# Antibody edits against a Cohnella nucleotidyltransferase domain-containing protein

Target, a nucleotidyltransferase domain-containing protein from Cohnella: MGTQVDFLVERCKAFAVILFGSAVKGQLRVDSDVDIAFLAHGQMSAYDRFMEAQRLSDLLKRDADLIDFSETSTVMQAQIVTTGKLLYDSEPSNRQKAFMVALKSYALLNEERAEIVKAFEKGPGG

Starting antibody Fv, numbered sequentially along each chain: VH: EVQLVESGGGLVQPGGSLRLSCAASGFTLSDYISHWVRQAPGKGLEWVAKIFPDEGITYYADSVKGRFTISADTSKNTAYLQMNSLRAEDTAVYYCSRSYLNTKRNGFNYWGQGTLVTVSS VL: DIQMTQSPSSLSASVGDRVTITCRASQDIYFRLAWYQQKPGKAPKLLIYSASSLQSGVPSRFSGSRSGTDFTLTISSLQPEDFATYYCQQYNADTPNTFGQGTKVEIK

The two are predicted to dock like this:
Amino acid sequence: MGTQVDFLVERCKAFAVILFGSAVKGQLRVDSDVDIAFLAHGQMSAYDRFMEAQRLSDLLKRDADLIDFSETSTVMQAQIVTTGKLLYDSEPSNRQKAFMVALKSYALLNEERAEIVKAFEKGPGG
Amino acid sequence: EVQLVESGGGLVQPGGSLRLSCAASGFTLSDYISHWVRQAPGKGLEWVAKIFPDEGITYYADSVKGRFTISADTSKNTAYLQMNSLRAEDTAVYYCSRSYLNTKRNGFNYWGQGTLVTVSS
Amino acid sequence: DIQMTQSPSSLSASVGDRVTITCRASQDIYFRLAWYQQKPGKAPKLLIYSASSLQSGVPSRFSGSRSGTDFTLTISSLQPEDFATYYCQQYNADTPNTFGQGTKVEIK
């Protein structure tokens, strides 16, 4: 637990770290994947993030995926916020703001999709 | 539908140059790592090169290092392999493929049909 | 570079046989290994990723396993369509993604 947080703080300059996916749901097995999201102020290239994900996987001795929260989809951000476990938070105000923005964006996305869903629910003859 | 289509193969003399193209459709090239893999007649697969999106960091097999250059043009959704100082042992079918930009479910799940390069005098 | 040593180079088998192909990495690659099937004149087809995970659409008679740097592809009951050449490949991010030399599975 602390080892993966220390890794992300040092190498990714993370100010918040969130565990999500099957590991949070208590479905951990020896061979279970680990999904970790982080928040940081800087940008990390796709290459650097991929390299750090591989290093993290080696450290944890299991397949691990590393998500930059600011660079993932609105749907994924909302999933991380609503179902994830916060492992580390050194900047609560910045983390809370990022979470709130994600949930607002998701709510807006759902409003746009509601019109499309309504159209499909009418079906033939409507 | 995900598709990769190689082109640009042909007959070339030793010491010559050739540029292969890999046109991608059904996905955005810059979301993946692009690879070239070759197979000489009657021989096994040999990984040749890869390119990461964003910064364009590249890796090459020792057998082609300094002679081949992999590149990508995201505006054309196309990867390239520039082959210089060609040798008879570069004769092969050249495939392009992709791999994910994450550590999970990695492997080359889509391949082109290949383009033949023949290096002969 | 990471060398992938695949054995045997070829084997003869009958329909219904259990076939085992091995691949050894020259250094630790953890689970970053894939298996491919290739038929003459065709591009390779991904069978197994992450050492033991079955690719979508691949029959369950194919399986992969790992013990340290030793990896195994098993076909539990060989079918006529399984006569092909099989390759392992390591996919470490910071290296050339080397293939094994291949194993040709032939009709006995």

All structures and outcomes here are computed predictions, not laboratory measurements.

## CDR-L1, CDR-H2 and CDR-L3

Will VL R32K let the binder engage the target more strongly?

Prediction: No, less strongly, so the starting Fv remains the working design. In CDR-L1, lysine keeps arginine's packing on target Gln54 and salt bridge to target Asp58. These contacts don't explain the drop, though arginine's broader charged group may fit better.

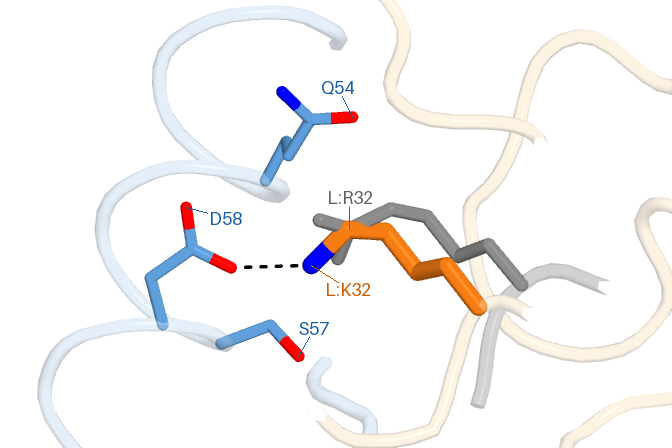
VL R32K beside target Gln54, Ser57 and Asp58, with the old side chain gray, the new one orange and the target's residues blue. Throughout, dashed lines are the polar contacts of just the one model drawn; the text counts only contacts that most of the models share.

Is predicted binding better after VH F52T, or not?

Prediction: It's worse, and the edit is dropped. VH Phe52 in CDR-H2 rests against target Tyr47 and Phe50. The mutant cannot be placed reliably, perhaps because threonine is too small and polar to cover those rings.

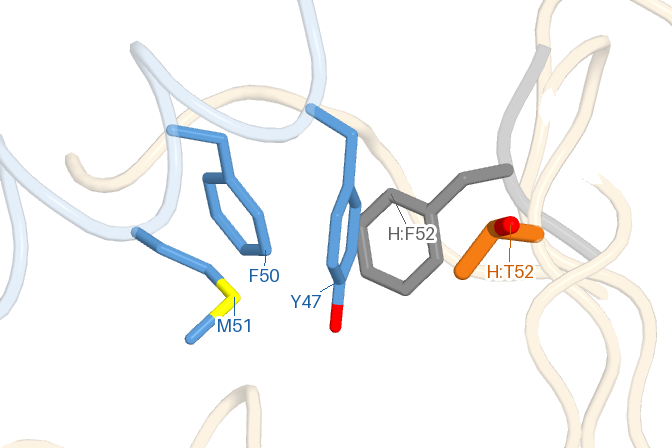
VH F52T with target Tyr47, Phe50 and Met51.

What would you expect VL D94N to do to binding strength?

Prediction: Probably nothing, so aspartate stays. Both CDR-L3 side chains touch target Met51 and hydrogen-bond to target Gln54, suggesting the charge is dispensable.

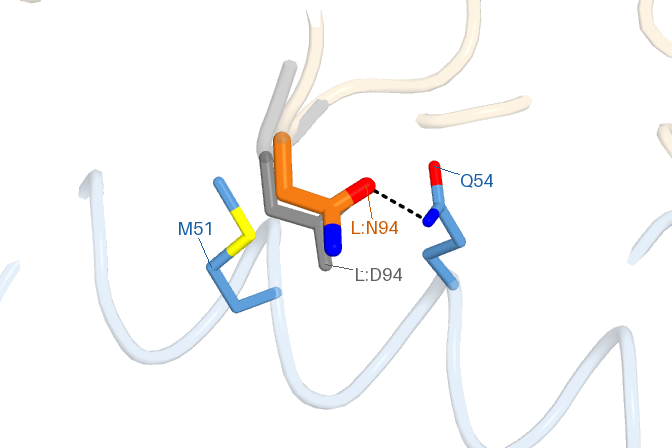
VL D94N with target Met51 and Gln54.

Would you expect VL F31Y/R32L/D94Y to help the binder engage the target?

Prediction: No, it should hinder engagement greatly, and it is discarded. The original residues touch target Arg62, Asp58, Gln54 and Met51, but the mutant's position is uncertain. Leucine cannot form the salt bridge to target Asp58, one plausible cause among three edits.

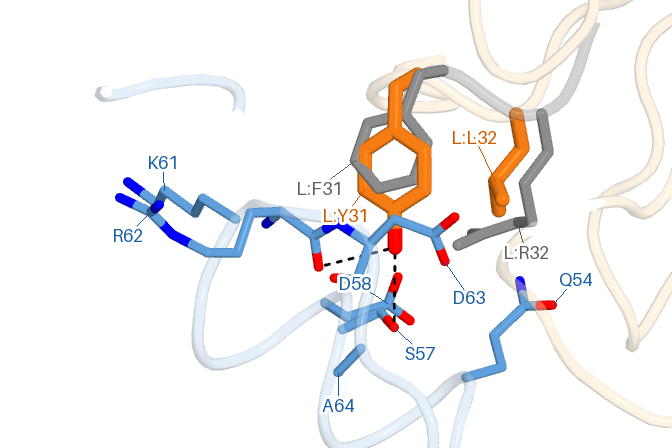
VL F31Y/R32L with target Gln54, Ser57, Asp58 and Lys61 through Ala64.

Will VH D54G/E55D with VL R32N make engagement stronger?

Prediction: No, far weaker, and the working design stands. In CDR-H2, VH Asp54 hydrogen-bonds to the backbone of target Ala46, and VH Glu55 touches target Ser45. Both residues shrink while VL position 32 again loses its charge. No dependable pose emerges to separate these effects.

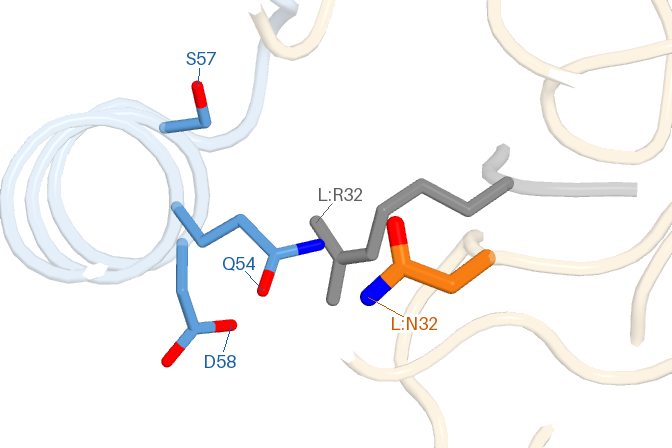
VL R32N with target Gln54, Ser57 and Asp58.

Does VL Y30L improve predicted binding, or not?

Prediction: It does, and this mutant becomes the working design. Leucine lies against target Asp58 as tyrosine did, while VH Leu101 loses its packing on target Ala46. The contacts leave the gain unexplained; a smaller side chain may seat CDR-L1 more comfortably.

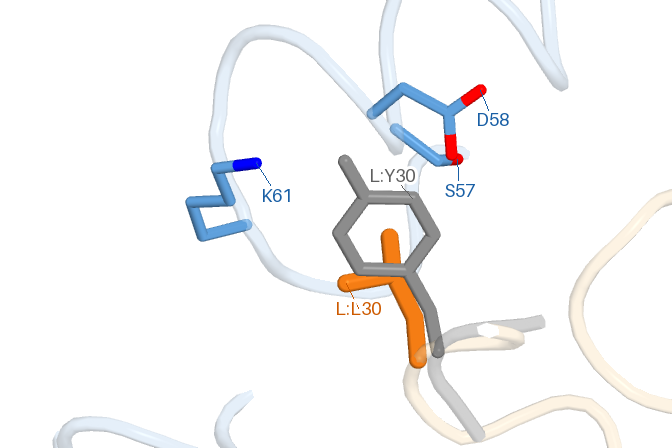
VL Y30L with target Ser57, Asp58 and Lys61.

## CDR-H3 and the neighbouring VL loops

What effect, if any, would you expect from VH L101V/N106L with VL A93N?

Prediction: Probably much weaker binding, so none is kept. In CDR-H3, VH Val101 sits closer to target Ala46 and Phe50, but VH position 106 leaves target Phe50. In CDR-L3, asparagine still hydrogen-bonds to target Gln54 but gives up alanine's packing on target Phe50 and Met51. Uncovering this hydrophobic patch may be costly.

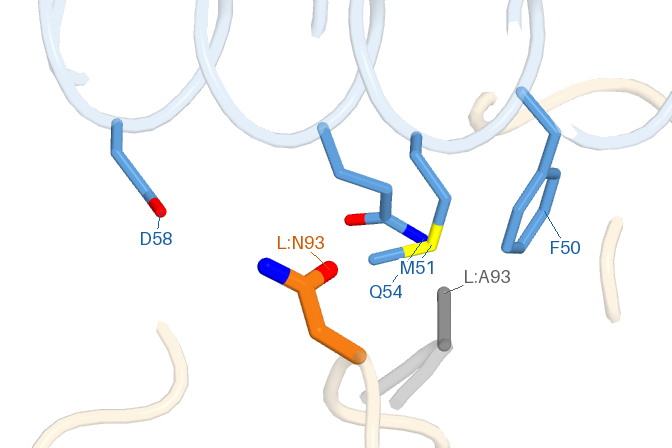
VL A93N with target Phe50, Met51, Gln54 and Asp58.

Should VH K104R/F108A with VL F31Y help the binder engage?

Prediction: No, engagement seems unaffected, and the working design stays. VH Arg104 keeps lysine's salt bridge to target Asp35, adds one to Asp33 and hydrogen-bonds to the Val34 backbone. VL Tyr31 trades target Asp31 and Arg62 for Asp63, while VH position 108 makes no lasting contact either way. VH Thr103 loses its bond to the target Ala64 backbone, so gains and losses may cancel.

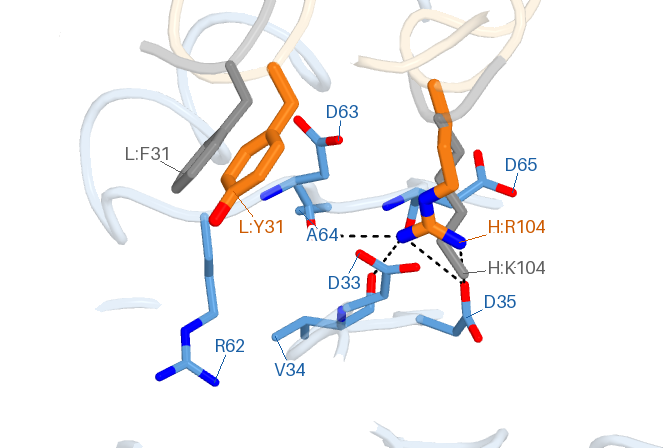
VH K104R and VL F31Y with target Asp33 through Asp35 and Arg62 through Asp65.

Will VH L101H with VL F31Y/R32L strengthen engagement?

Prediction: No, it is far weaker, and the edits are dropped. VH Leu101 only grazes target Ala46 and Phe50, whereas VL Arg32 pairs with target Asp58. The mutant has no trustworthy pose. Losing that charge is again a suspect, though not isolated.

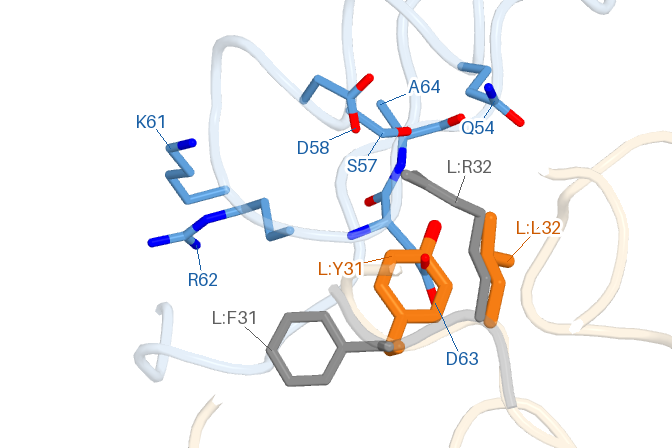
VL F31Y/R32L overlaid on the working design's pose, with target Gln54, Ser57, Asp58 and Lys61 through Ala64.

Is predicted binding better after VH N102S/G107A with VL F31W?

Prediction: Yes, far better, and all three enter the working design. VH Ser102 hydrogen-bonds to target Asp65, which asparagine only brushed, and VH Thr103 gains bonds there too. VL Trp31 moves from target Asp31 and Arg62 to Val30, with a backbone hydrogen bond to target Asp63. VH position 107 still makes no steady contact. Better anchoring along target Asp63 to Asp65 may explain the shared gain.

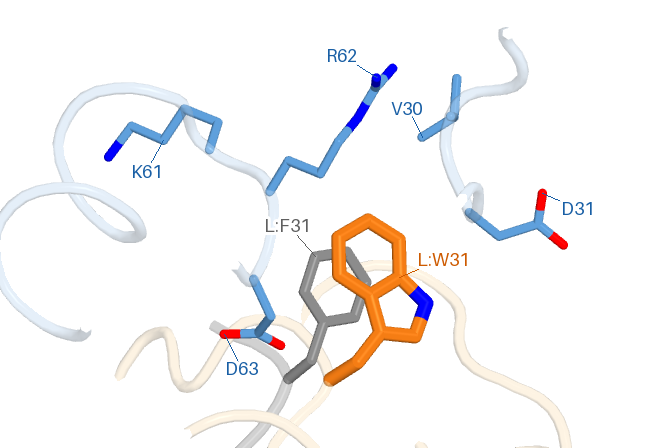
VL F31W with target Val30, Asp31 and Lys61 through Asp63.

## Around target Phe50 and Asp65

What would you expect of VH F52Y/T103K with VL D94R?

Prediction: Probably much weaker binding, so the working design is unchanged. VH Tyr52 keeps phenylalanine's contacts. VH Lys103 reaches target Asp33 but abandons threonine's packing on target Phe50, Ala53 and Gln54 and its hydrogen bonds to Ala64 and Asp65. VL Arg94 loses the bond to target Gln54 and approaches the like charge of target Arg55. Either change could hurt.

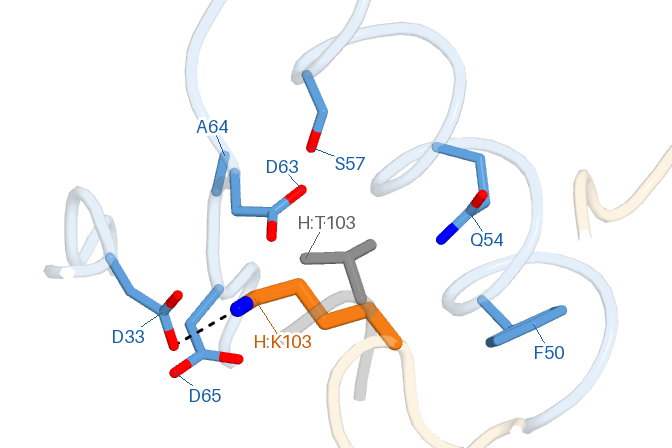
VH T103K with target Asp33, Phe50, Gln54, Ser57 and Asp63 through Asp65.

Would you expect VH F52I with VL L30F/R32Y to help?

Prediction: No, it should hinder engagement severely, and it is set aside. By now VL Leu30 nestles against target Ser57 and Lys61 through Asp63, and VL Arg32 pairs with target Asp58 and Asp63. The mutant removes that charge and the VH Phe52 ring, and enlarges VL position 30. Its placement is too uncertain to apportion blame.

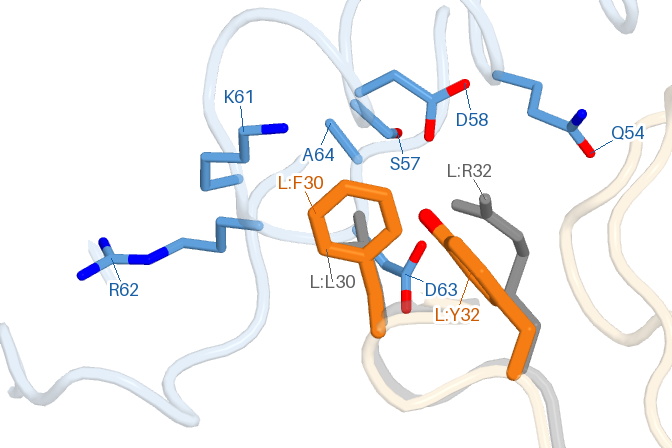
VL L30F/R32Y overlaid on the working design's pose, with target Gln54, Ser57, Asp58 and Lys61 through Ala64.

Will VH D54V/Y100E/T103V let the binder engage more strongly?

Prediction: Yes, and this becomes the working design. VH Val103 keeps threonine's packing and backbone bond to target Asp65 and adds contact with target Asp63, despite losing the other hydrogen bonds. Shape may matter more here than a hydroxyl. VH Val54 and Glu100 make no steady contact, but VH Glu55 gains a bond to the target Tyr47 backbone and VH Arg105 pairs with target Asp65. No edit can be credited alone.

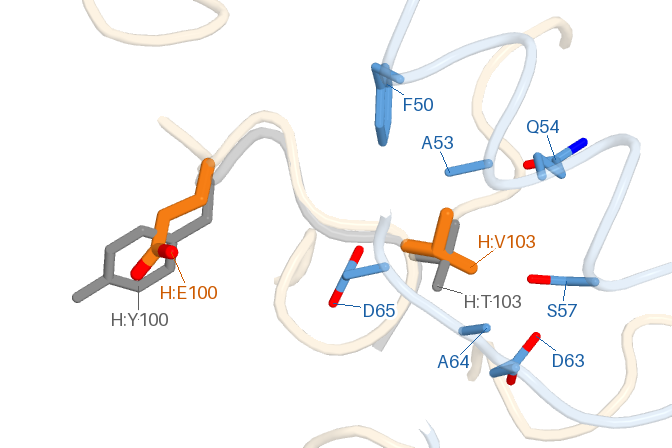
VH Y100E/T103V with target Phe50, Ala53, Gln54, Ser57 and Asp63 through Asp65.

## CDR-L3 and the adjoining VH contacts

Is predicted binding better after VH Y59F/S102I with VL N92R, or not?

Prediction: It's worse, and the edits are dropped. Removing the hydroxyls of VH Tyr59 in CDR-H2 and VH Ser102 costs hydrogen bonds to target Tyr47 and Asp65, respectively. VH Arg105 also loses its salt bridge. VL Arg92 trades asparagine's packing on target Gln54 for a salt bridge to target Asp58, apparently too little compensation.

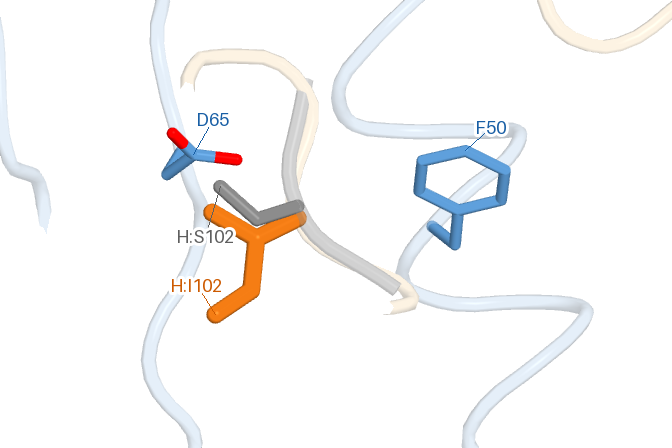
VH S102I with target Phe50 and Asp65.

What would you expect VH N106Y with VL N92S/A93I to do?

Prediction: Probably weaken binding greatly, so none is kept. VH Tyr106 gains packing on target Phe50, VL Ile93 retains alanine's contacts, and VL Ser92 eases away from target Gln54. VH Phe52 loses target Met51 and VH Arg105 loses target Asp65. The contacts hardly explain so large a drop, though crowding is possible.

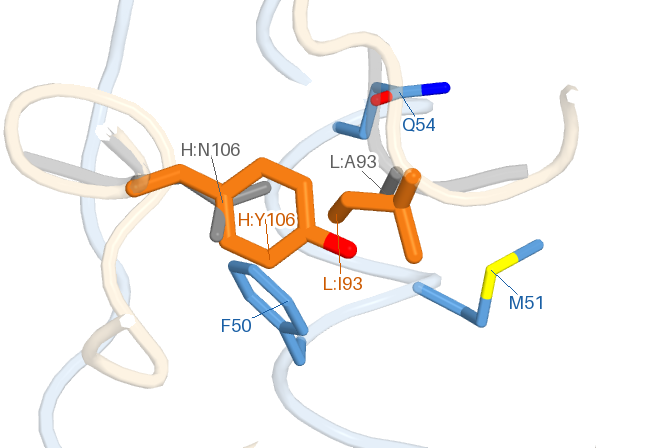
VH N106Y and VL A93I with target Phe50, Met51 and Gln54.

Would you expect VL D94G to help the binder engage?

Prediction: No, engagement seems unaffected, and aspartate stays. Glycine loses the hydrogen bond to target Gln54 and merely skims target Met51, suggesting that bond contributes little.

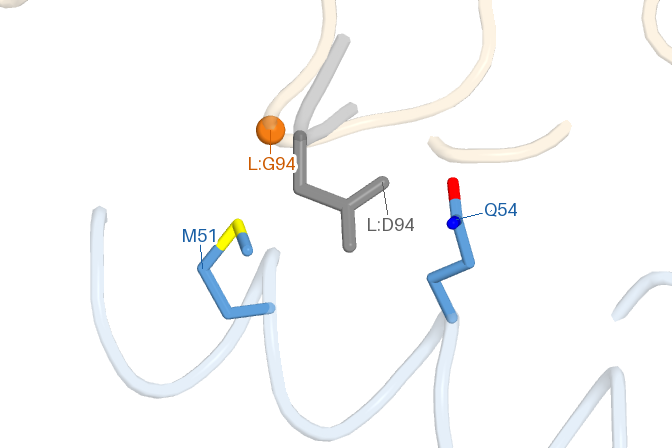
VL D94G with target Met51 and Gln54.

## What this target wants from a binder

The best design overall carries VH D54V/Y100E/N102S/T103V/G107A and VL Y30L/F31W. It is predicted to bind far better than the start, with a confidently modelled interface.

Final sequence: VH: EVQLVESGGGLVQPGGSLRLSCAASGFTLSDYISHWVRQAPGKGLEWVAKIFPVEGITYYADSVKGRFTISADTSKNTAYLQMNSLRAEDTAVYYCSRSELSVKRNAFNYWGQGTLVTVSS VL: DIQMTQSPSSLSASVGDRVTITCRASQDILWRLAWYQQKPGKAPKLLIYSASSLQSGVPSRFSGSRSGTDFTLTISSLQPEDFATYYCQQYNADTPNTFGQGTKVEIK

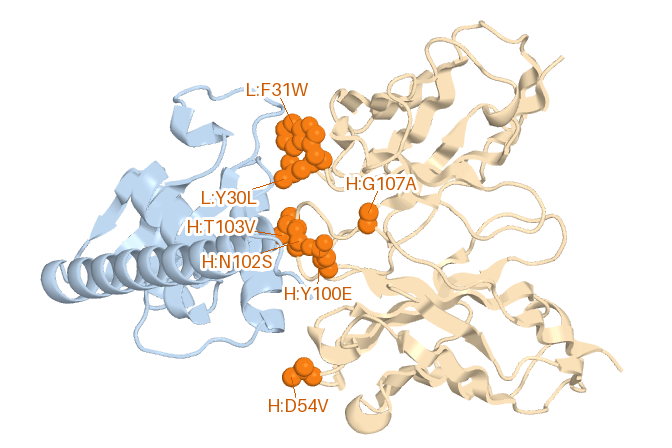
The whole final complex, with the target pale blue, the binder pale orange and side chains that differ from the start as orange spheres.

The predictions favor covering target Tyr47, Phe50 and Met51 with aromatic VH Phe52, supported by compact VH Val103 and VL Ala93, while VH Tyr59 offers a hydroxyl to target Tyr47. They favor positive charges facing the target's aspartates: VL Arg32 at Asp58 and Asp63, VH Lys104 at Asp35 and VH Arg105 at Asp65, helped by the small hydroxyl-bearing VH Ser102. In CDR-L1, leucine is preferred to tyrosine at position 30, and tryptophan at 31 belongs to a favorable combination.

The predictions argue against replacing VL Arg32, even with lysine, or shrinking VH Phe52 to threonine. Lysine at VH 103, larger residues at VL 93 and arginine at VL 94 also look unpromising, although each appears only alongside other edits. VL 94 tolerates asparagine or glycine, so its contact with target Gln54 seems optional.